# Reading a nanobody interface on a Salmonella protein

The surface in question is made of helical segments and adjoining loops, including the C-terminal tail, of a putative secreted protein from Salmonella enterica. The binder is a nanobody, numbered sequentially rather than by an antibody scheme.

Target: MTWKQVNYNIQLADNNKDIVVTSVQKTDKLARSIYVMARMTVSGDSIIKKKNNSLIEIAAKKFESRDRELNQVWKSLPASARTALKQEQRVWVTKKEQQCGKLSDAKSEAIPAEKRISIYKCQLEMTIARTAYLDGSE

Starting nanobody: EVQLQASGGGLVQPGGSLRLSCAASGIPSILYVVSWYRQAPGKQREVVATIDIYDDTEYQDSVEGRFTISRDMAKNTVYLQMNSLKPEDTAVYFCNARRKRRESDDYWGQGTQVTVSS

Predicted structure:
Amino acid sequence: MTWKQVNYNIQLADNNKDIVVTSVQKTDKLARSIYVMARMTVSGDSIIKKKNNSLIEIAAKKFESRDRELNQVWKSLPASARTALKQEQRVWVTKKEQQCGKLSDAKSEAIPAEKRISIYKCQLEMTIARTAYLDGSE
Amino acid sequence: EVQLQASGGGLVQPGGSLRLSCAASGIPSILYVVSWYRQAPGKQREVVATIDIYDDTEYQDSVEGRFTISRDMAKNTVYLQMNSLKPEDTAVYFCNARRKRRESDDYWGQGTQVTVSS
């Protein structure tokens, strides 16, 4: 007795996007219901992926804007202050990556979207705080 | 654990010179607005000289041209070079460090006595 006595074969089409359901029995309404459900699931995953990509882009843009501001504040310091603070700034960069995760991971599609977003938000918060420290606000 | 240690005071004749030092520990003084204050007997404490985080300086009118405030980055220290001293400069001198924002807590050094007498 083979699973084909149930008269359904479910497999990915050659495009790796579509679900093919085949039926060899009269009761192909069940096969159609299975096909509709499978296709709705694939469409839902695509919508979630698009939303996650948009959220990652927003988080990255916010971080990059504040990173530019930090660089501007750094450049506004006298050259003597930059020299005196250079090692402290390098230590801070290392601490930021240890605490938040690496920016290379935030840019990697191999990393889950929630983790990528979390790295950018943590890096953003630390960058805002560092900017305030350097400009005397905090 | 933040400490500002003021030193360099003493007794000097009119026309003499002294250099006061404010050595900071626990903070990078280059990121602080540092001021020298003085308090003469029976008078209120007054600001004498200020250096900001961009090295812009300001002086009380009575000392401008005679006093110079400066930083030594390597020693995390702020100096007050006092030249052409007069009896009216006699006071206890204090250093103060604050963040650029006014609402931040200030750090104060202990006073160092400067006495100018003939």
């Amino acid at each position: 007795m083979t699973w084909k006595q149930v008269n359904y074969n479910i497999q990915l089409a050659d495009n790796n996007k579509d679900i093919v359901v085949t039926s060899v029995q009269k009761t192909d309404k069940l096969a159609r219901s299975i096909y509709v459900m499978a296709r709705m699931t694939v469409s839902g995953d695509s919508i979630i992926k698009k939303k996650n990509n948009s959220l990652i882009e927003i988080a990255a843009k916010k971080f990059e804007s504040r990173d530019r501001e930090l660089n501007q504040v750094w450049k506004s310091l006298p050259a003597s202050a930059r020299t005196a603070l250079k090692q402290e700034q390098r230590v801070w960069v290392t601490k930021k990556e240890q605490q938040c995760g690496k920016l290379s991971d935030a840019k990697s599609e191999a990393i889950p979207a929630e983790k990528r977003i979390s790295i950018y938000k943590c890096q953003l918060e630390m960058t805002i705080a560092r900017t305030a420290y350097l400009d005397g606000s905090e | 654990e933040v400490q500002l240690q003021a030193s360099g005071g003493g007794l000097v004749q009119p026309g003499g010179s002294l250099r006061l030092s404010c050595a900071a520990s626990g903070i990078p003084s280059i990121l602080y607005v540092v001021s020298w204050y003085r308090q003469a007997p029976g008078k209120q404490r007054e600001v004498v000289a200020t250096i900001d985080i961009y090295d812009d300086t300001e002086y009380q009118d009575s000392v401008e041209g005679r006093f110079t405030i400066s930083r030594d980055m390597a020693k995390n220290t702020v100096y007050l070079q006092m030249n052409s001293l007069k009896p009216e400069d006699t006071a206890v001198y204090f250093c103060n460090a604050r963040r650029k924002r006014r609402e931040s807590d200030d750090y104060w050094g202990q006073g160092t006595q400067v006495t100018v007498s003939s």

Every structure and every effect on binding here is computed by a prediction model, not measured. Each mutant is built on the running best and compared with it. Edited residues belong to the nanobody, and their partners to the target.

## 1. Y54→V

Y54 lies in CDR2. The starting design has no reliable placement on the target, so its contacts are unknown. With Y54→V applied, predicted binding is reduced. The mutant cannot be placed either, leaving no structural explanation for the cost of losing the ring.

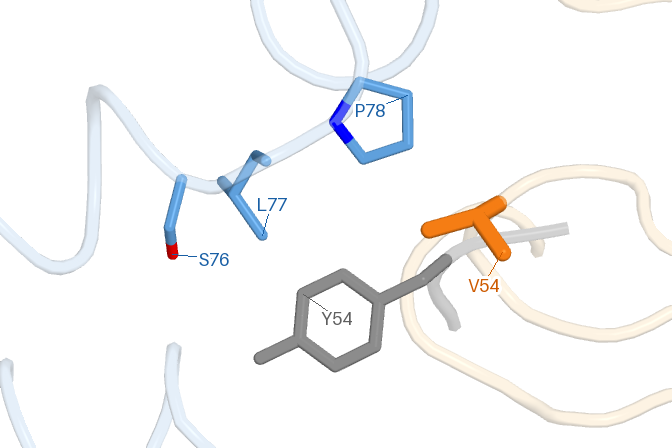
Y54→V near target S76, L77 and P78, with the old side chain gray, the new one orange and target residues blue. These views use one predicted model apiece and draw its polar contacts as dashes; the text counts only contacts that most of the models share.

## 2. P28→I

P28, in CDR1, has no known partner. The P28→I mutation compromises predicted affinity. Isoleucine relaxes proline's hold on the backbone, but the docking stays too uncertain to say whether that matters.

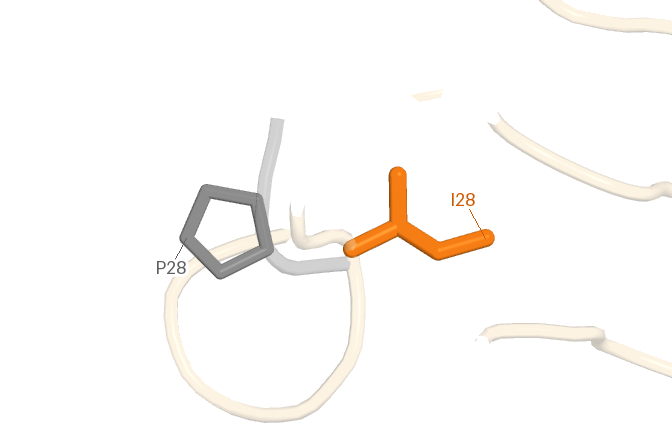
P28→I, with the old binder overlaid on the new pose and no target residue near enough to draw.

## 3. P28→R + R99→F

Arginine enters CDR1 and leaves CDR3, at two positions without assigned contacts. With both edits, affinity will probably decrease. No dependable pose emerges, and their effects cannot be separated.

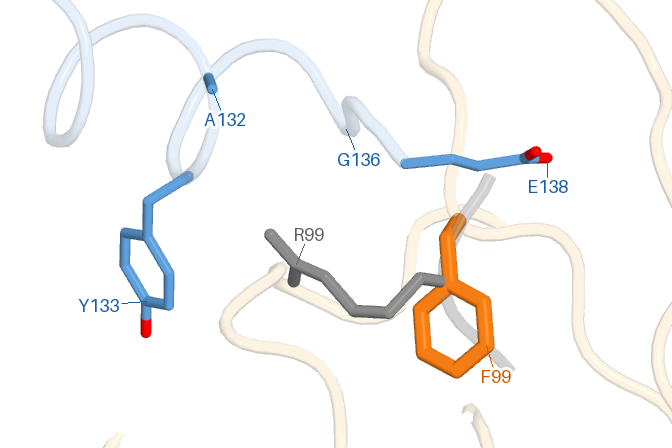
R99→F near target A132, Y133, G136 and E138.

## 4. I30→Y + L31→F + Y54→M

Two aliphatic CDR1 residues become aromatic while CDR2 loses a ring; none has known partners. For predicted binding, the combination is detrimental. The complex remains unresolved, so contacts offer no reason.

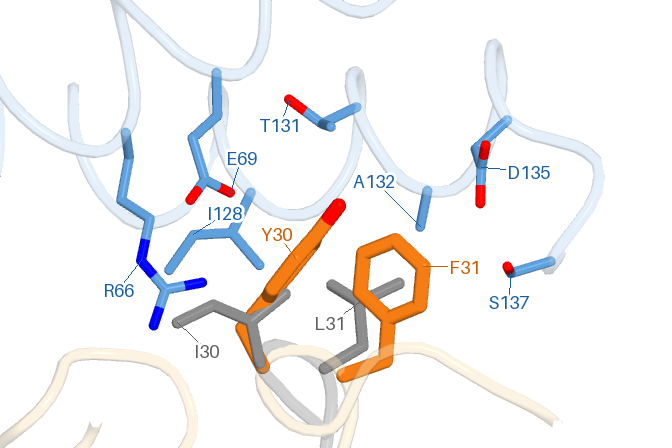
I30→Y and L31→F near target R66, E69, A132 and D135, with the old binder overlaid on the new pose.

## 5. R101→L

R101 is a charged CDR3 residue with no established contact. With leucine there, binding is presumably reduced. The pose is still uncertain, though the position may prefer a polar side chain.

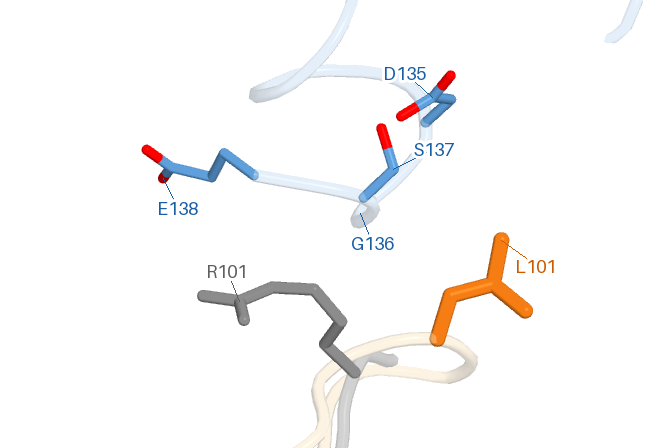
R101→L near target D135, G136, S137 and E138.

## 6. D56→S + R101→K

CDR2 loses an acid and CDR3 exchanges one base for another, again without known partners. The double mutation boosts predicted affinity and becomes the running best.

A credible pose now appears. K101 forms a backbone-to-backbone hydrogen bond with target G136 and rests against S137, while S56 makes no lasting contact. Lysine may help CDR3 settle along the target's tail, but neither edit is tested alone.

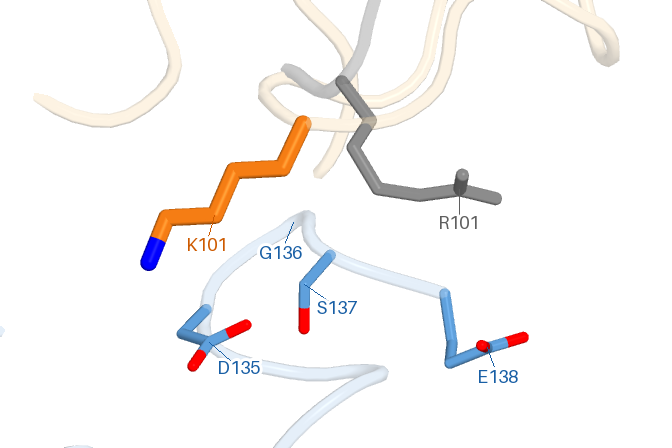
R101→K near target D135, G136, S137 and E138.

## 7. Y32→W + K101→R

Y32, in CDR1, has no consistent partner, while K101 engages G136 and S137. With these edits, affinity will probably decrease. The pose becomes unreliable. This fits a preference for lysine at 101, although the bulkier tryptophan could also be responsible.

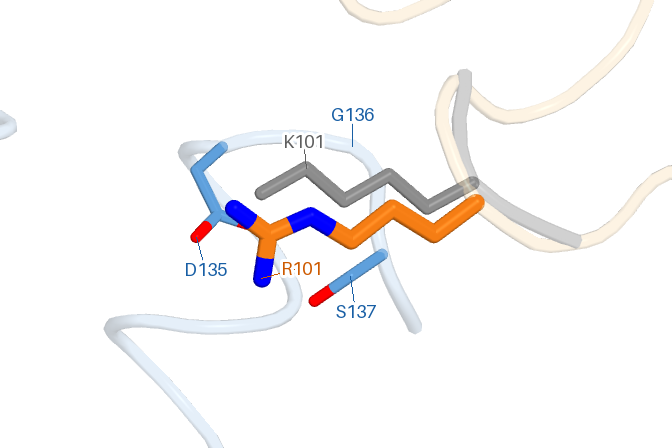
K101→R near target D135, G136 and S137.

## 8. P28→W + L31→V + R99→T

P28 grazes target L85, E88 and Y133, and L31 nestles against L85, Y133 and L134. R99 hydrogen-bonds to the backbone of Y133 and E138 and lies against G136 and E138.

For predicted binding, the trio is strongly detrimental. No trustworthy pose survives. Shorter side chains at 31 and 99 may fail to reach their partners, but the blame cannot be divided.

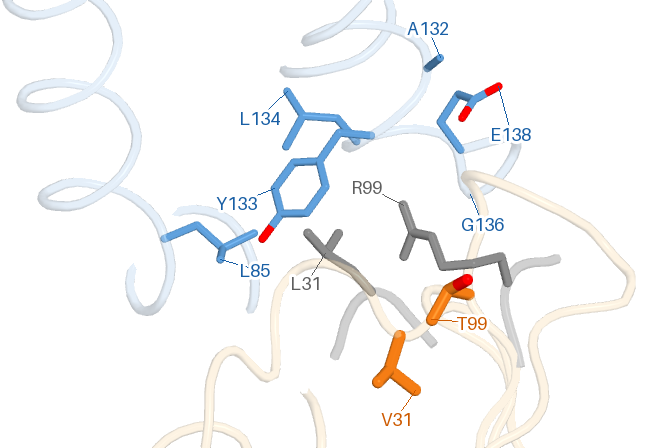
L31→V and R99→T overlaid on the earlier pose, near target L85, Y133, L134 and E138.

## 9. L31→P + R99→K

These edits alter the same hydrophobic contact at 31 and backbone hydrogen bonds at 99. With both applied, binding is presumably reduced, and the docking becomes uncertain. Proline could distort CDR1, while lysine keeps the charge but lacks arginine's spread of hydrogen-bond donors.

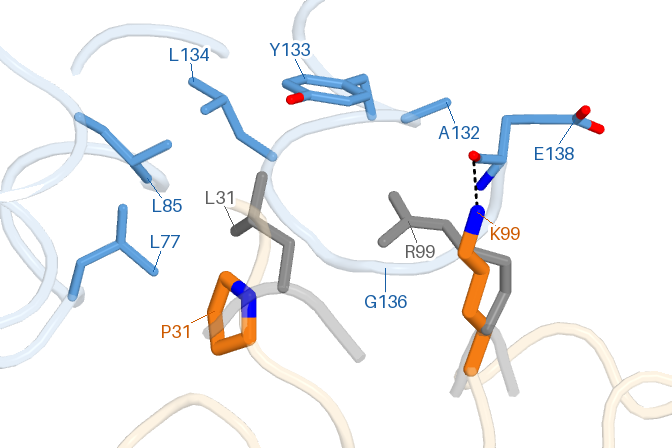
L31→P and R99→K near target L85, Y133, L134 and E138.

## 10. L31→M

Now only the leucine against L85, Y133 and L134 changes. The L31→M mutation severely compromises predicted affinity, leaving no reliable pose. Methionine is also hydrophobic, so the patch probably needs leucine's particular branched shape. That agrees with the losses in mutants carrying F, V or P here.

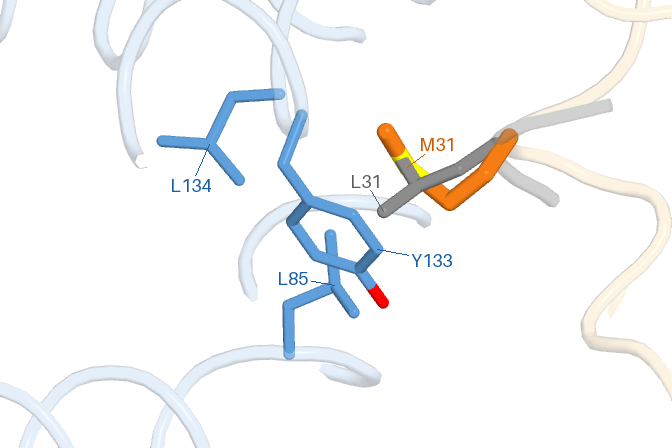
L31→M near target L85, Y133 and L134.

## 11. Y54→L

In the running best, Y54 leans on target S76 and L77. With leucine instead, affinity will probably fall sharply. The model can no longer place the nanobody with confidence. A broad, flat ring may cover this spot in a way that aliphatic side chains cannot.

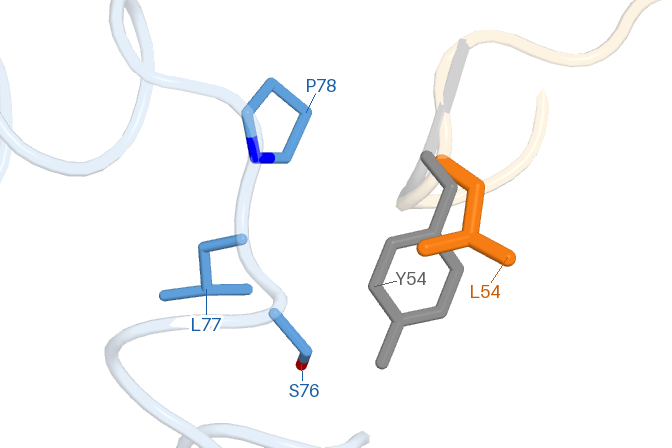
Y54→L overlaid on the earlier pose, near target S76, L77 and P78.

## 12. D55→L

The neighbouring CDR2 residue, D55, makes no persistent contact. For predicted binding, D55→L is highly beneficial, and the mutant becomes the running best.

L55 now sits against target P78. Proline's nonpolar ring suits a leucine but offers nothing to a carboxylate, so the gain plausibly comes from burying hydrophobic surface.

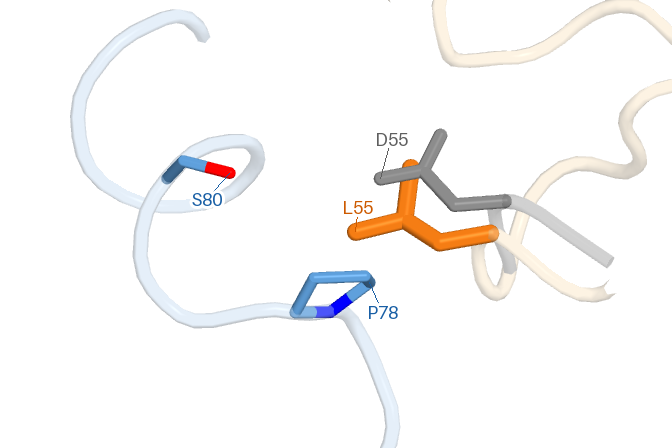
D55→L near target P78 and S80.

## 13. I30→P + Y54→R

I30 contacts target A81 and L85, and Y54 covers S76 and L77. With this pair applied, binding is presumably much reduced, and the pose loses its certainty. Proline may bend CDR1 away from its partners, while arginine brings charge in place of the ring. Either could be enough.

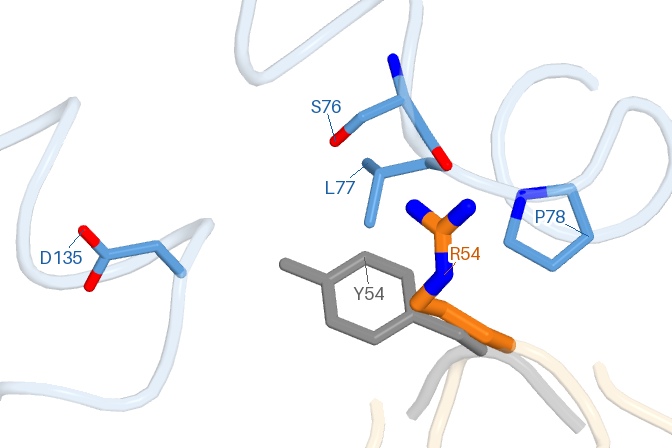
Y54→R overlaid on the earlier pose, near target S76, L77, P78 and D135.

## 14. K100→Q + R102→L + D105→N

In CDR3, K100 touches target G136 and shares a backbone hydrogen bond with it. R102 lies against S137 and E138, and D105 has no regular partner. The triple mutation boosts predicted affinity and is carried forward as the running best.

Q100 keeps both interactions with G136, L102 retains only S137, and N105 stays unengaged. With no new partner, the contacts do not explain the gain. Removing three charges might help the loop, but no single edit earns the credit.

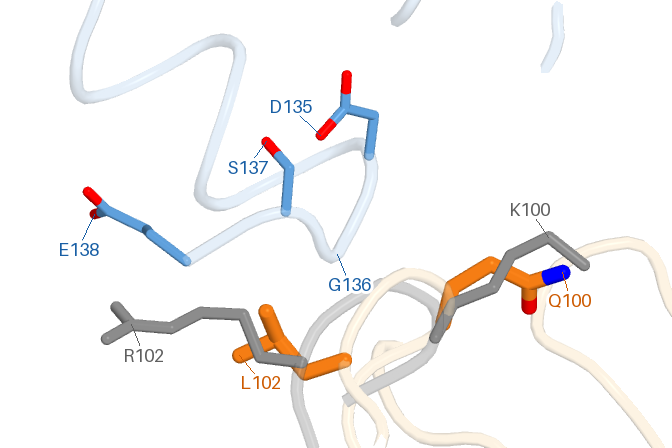
K100→Q and R102→L near target D135, G136, S137 and E138.

## 15. I53→L

I53, in CDR2, rests against target D135. With leucine in its place, affinity will probably decrease steeply. L53 still touches D135, so the contacts give no explanation. Isoleucine branches closer to the backbone and may hold the loop in a more suitable shape.

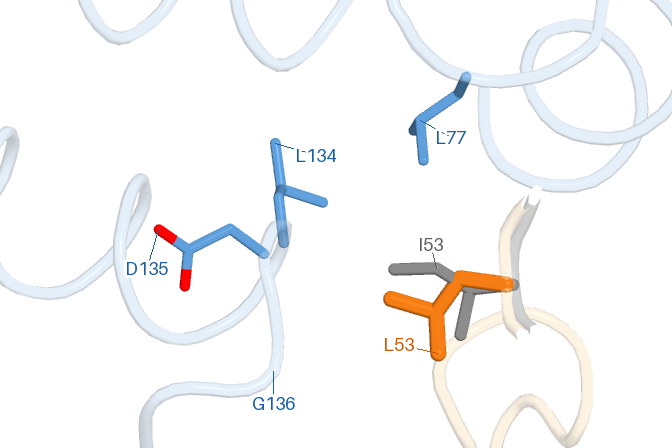
I53→L near target L77, L134, D135 and G136.

## 16. Y54→N

The edit replaces the ring lying against S76 and L77 with a small amide. For predicted binding, it is strongly detrimental. N54 only brushes S76 and P78, and the L77 contact is gone. Together with V, M, L and R, this suggests that tyrosine's aromatic face matters more than polarity or hydrophobicity alone.

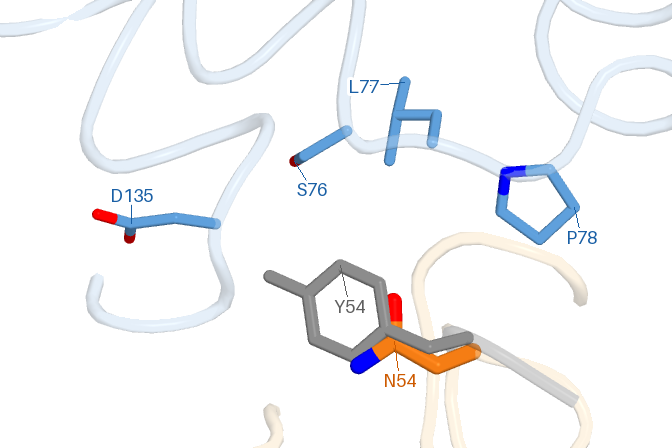
Y54→N near target S76, L77, P78 and D135.

## 17. I30→S + L55→D + L102→R

I30 meets target A81 and L85, L55 meets P78, and L102 meets S137. With all three made polar, binding is presumably greatly reduced.

The nanobody docks differently. S30 hydrogen-bonds to target E69 and, through backbone, to R66. D55 skims R66, and R102 lies against G136, bonding to its backbone. These polar contacts apparently cannot replace the lost hydrophobic ones, and the running best stands.

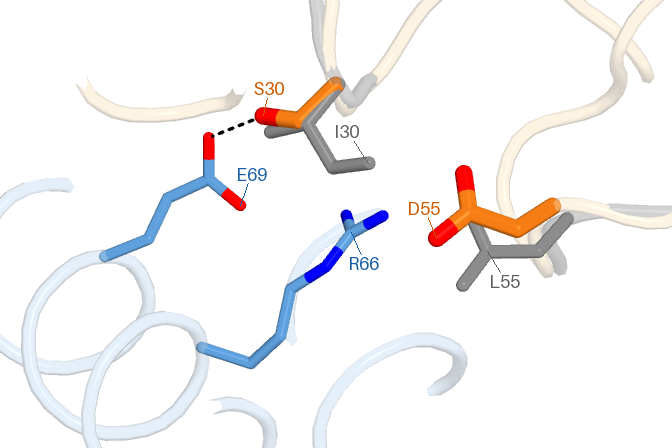
I30→S and L55→D near target R66 and E69, with the old binder overlaid on the new pose.

## What the target wants

The best design is mutant 14, carrying D55→L + D56→S + K100→Q + R101→K + R102→L + D105→N. Its interface is confidently modelled, and its predicted binding is far better than the start's.

Final nanobody: EVQLQASGGGLVQPGGSLRLSCAASGIPSILYVVSWYRQAPGKQREVVATIDIYLSTEYQDSVEGRFTISRDMAKNTVYLQMNSLKPEDTAVYFCNARRQKLESNDYWGQGTQVTVSS

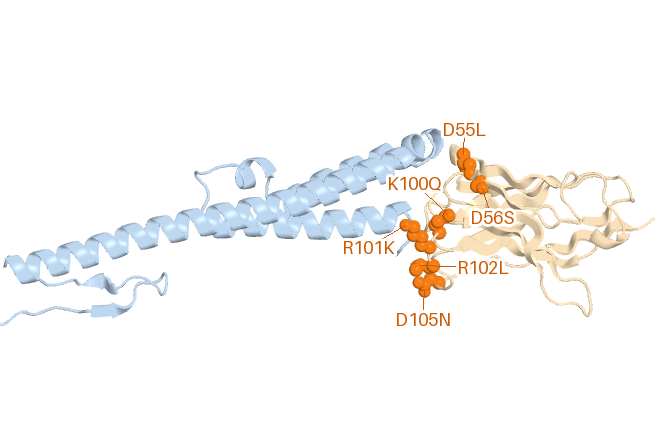
The final complex, with the target pale blue, the binder pale orange and side chains that differ from the start as orange spheres.

The predictions favor closely fitted nonpolar contacts from CDR1 and CDR2. Nanobody I30 and L31 cover target A81, L85, Y133 and L134. I53 meets D135, aromatic Y54 covers S76 and L77, and L55 meets P78. Framework M73, never varied, touches S80.

Along the target's tail, they favor hydrogen bonds to the backbone. Nanobody R99 bonds to Y133 and E138, while Q100 and K101 use their own backbones to bond to G136. K101 also forms a salt bridge with D135 in this design, and L102 rests against S137. The side-chain preferences in CDR3 are less certain, since they come mostly from combined edits.

The predictions argue against aspartate at 55, against losing the ring at 54, and against assuming that similar side chains are interchangeable: even methionine at 31 or leucine at 53 is computed to cost a great deal.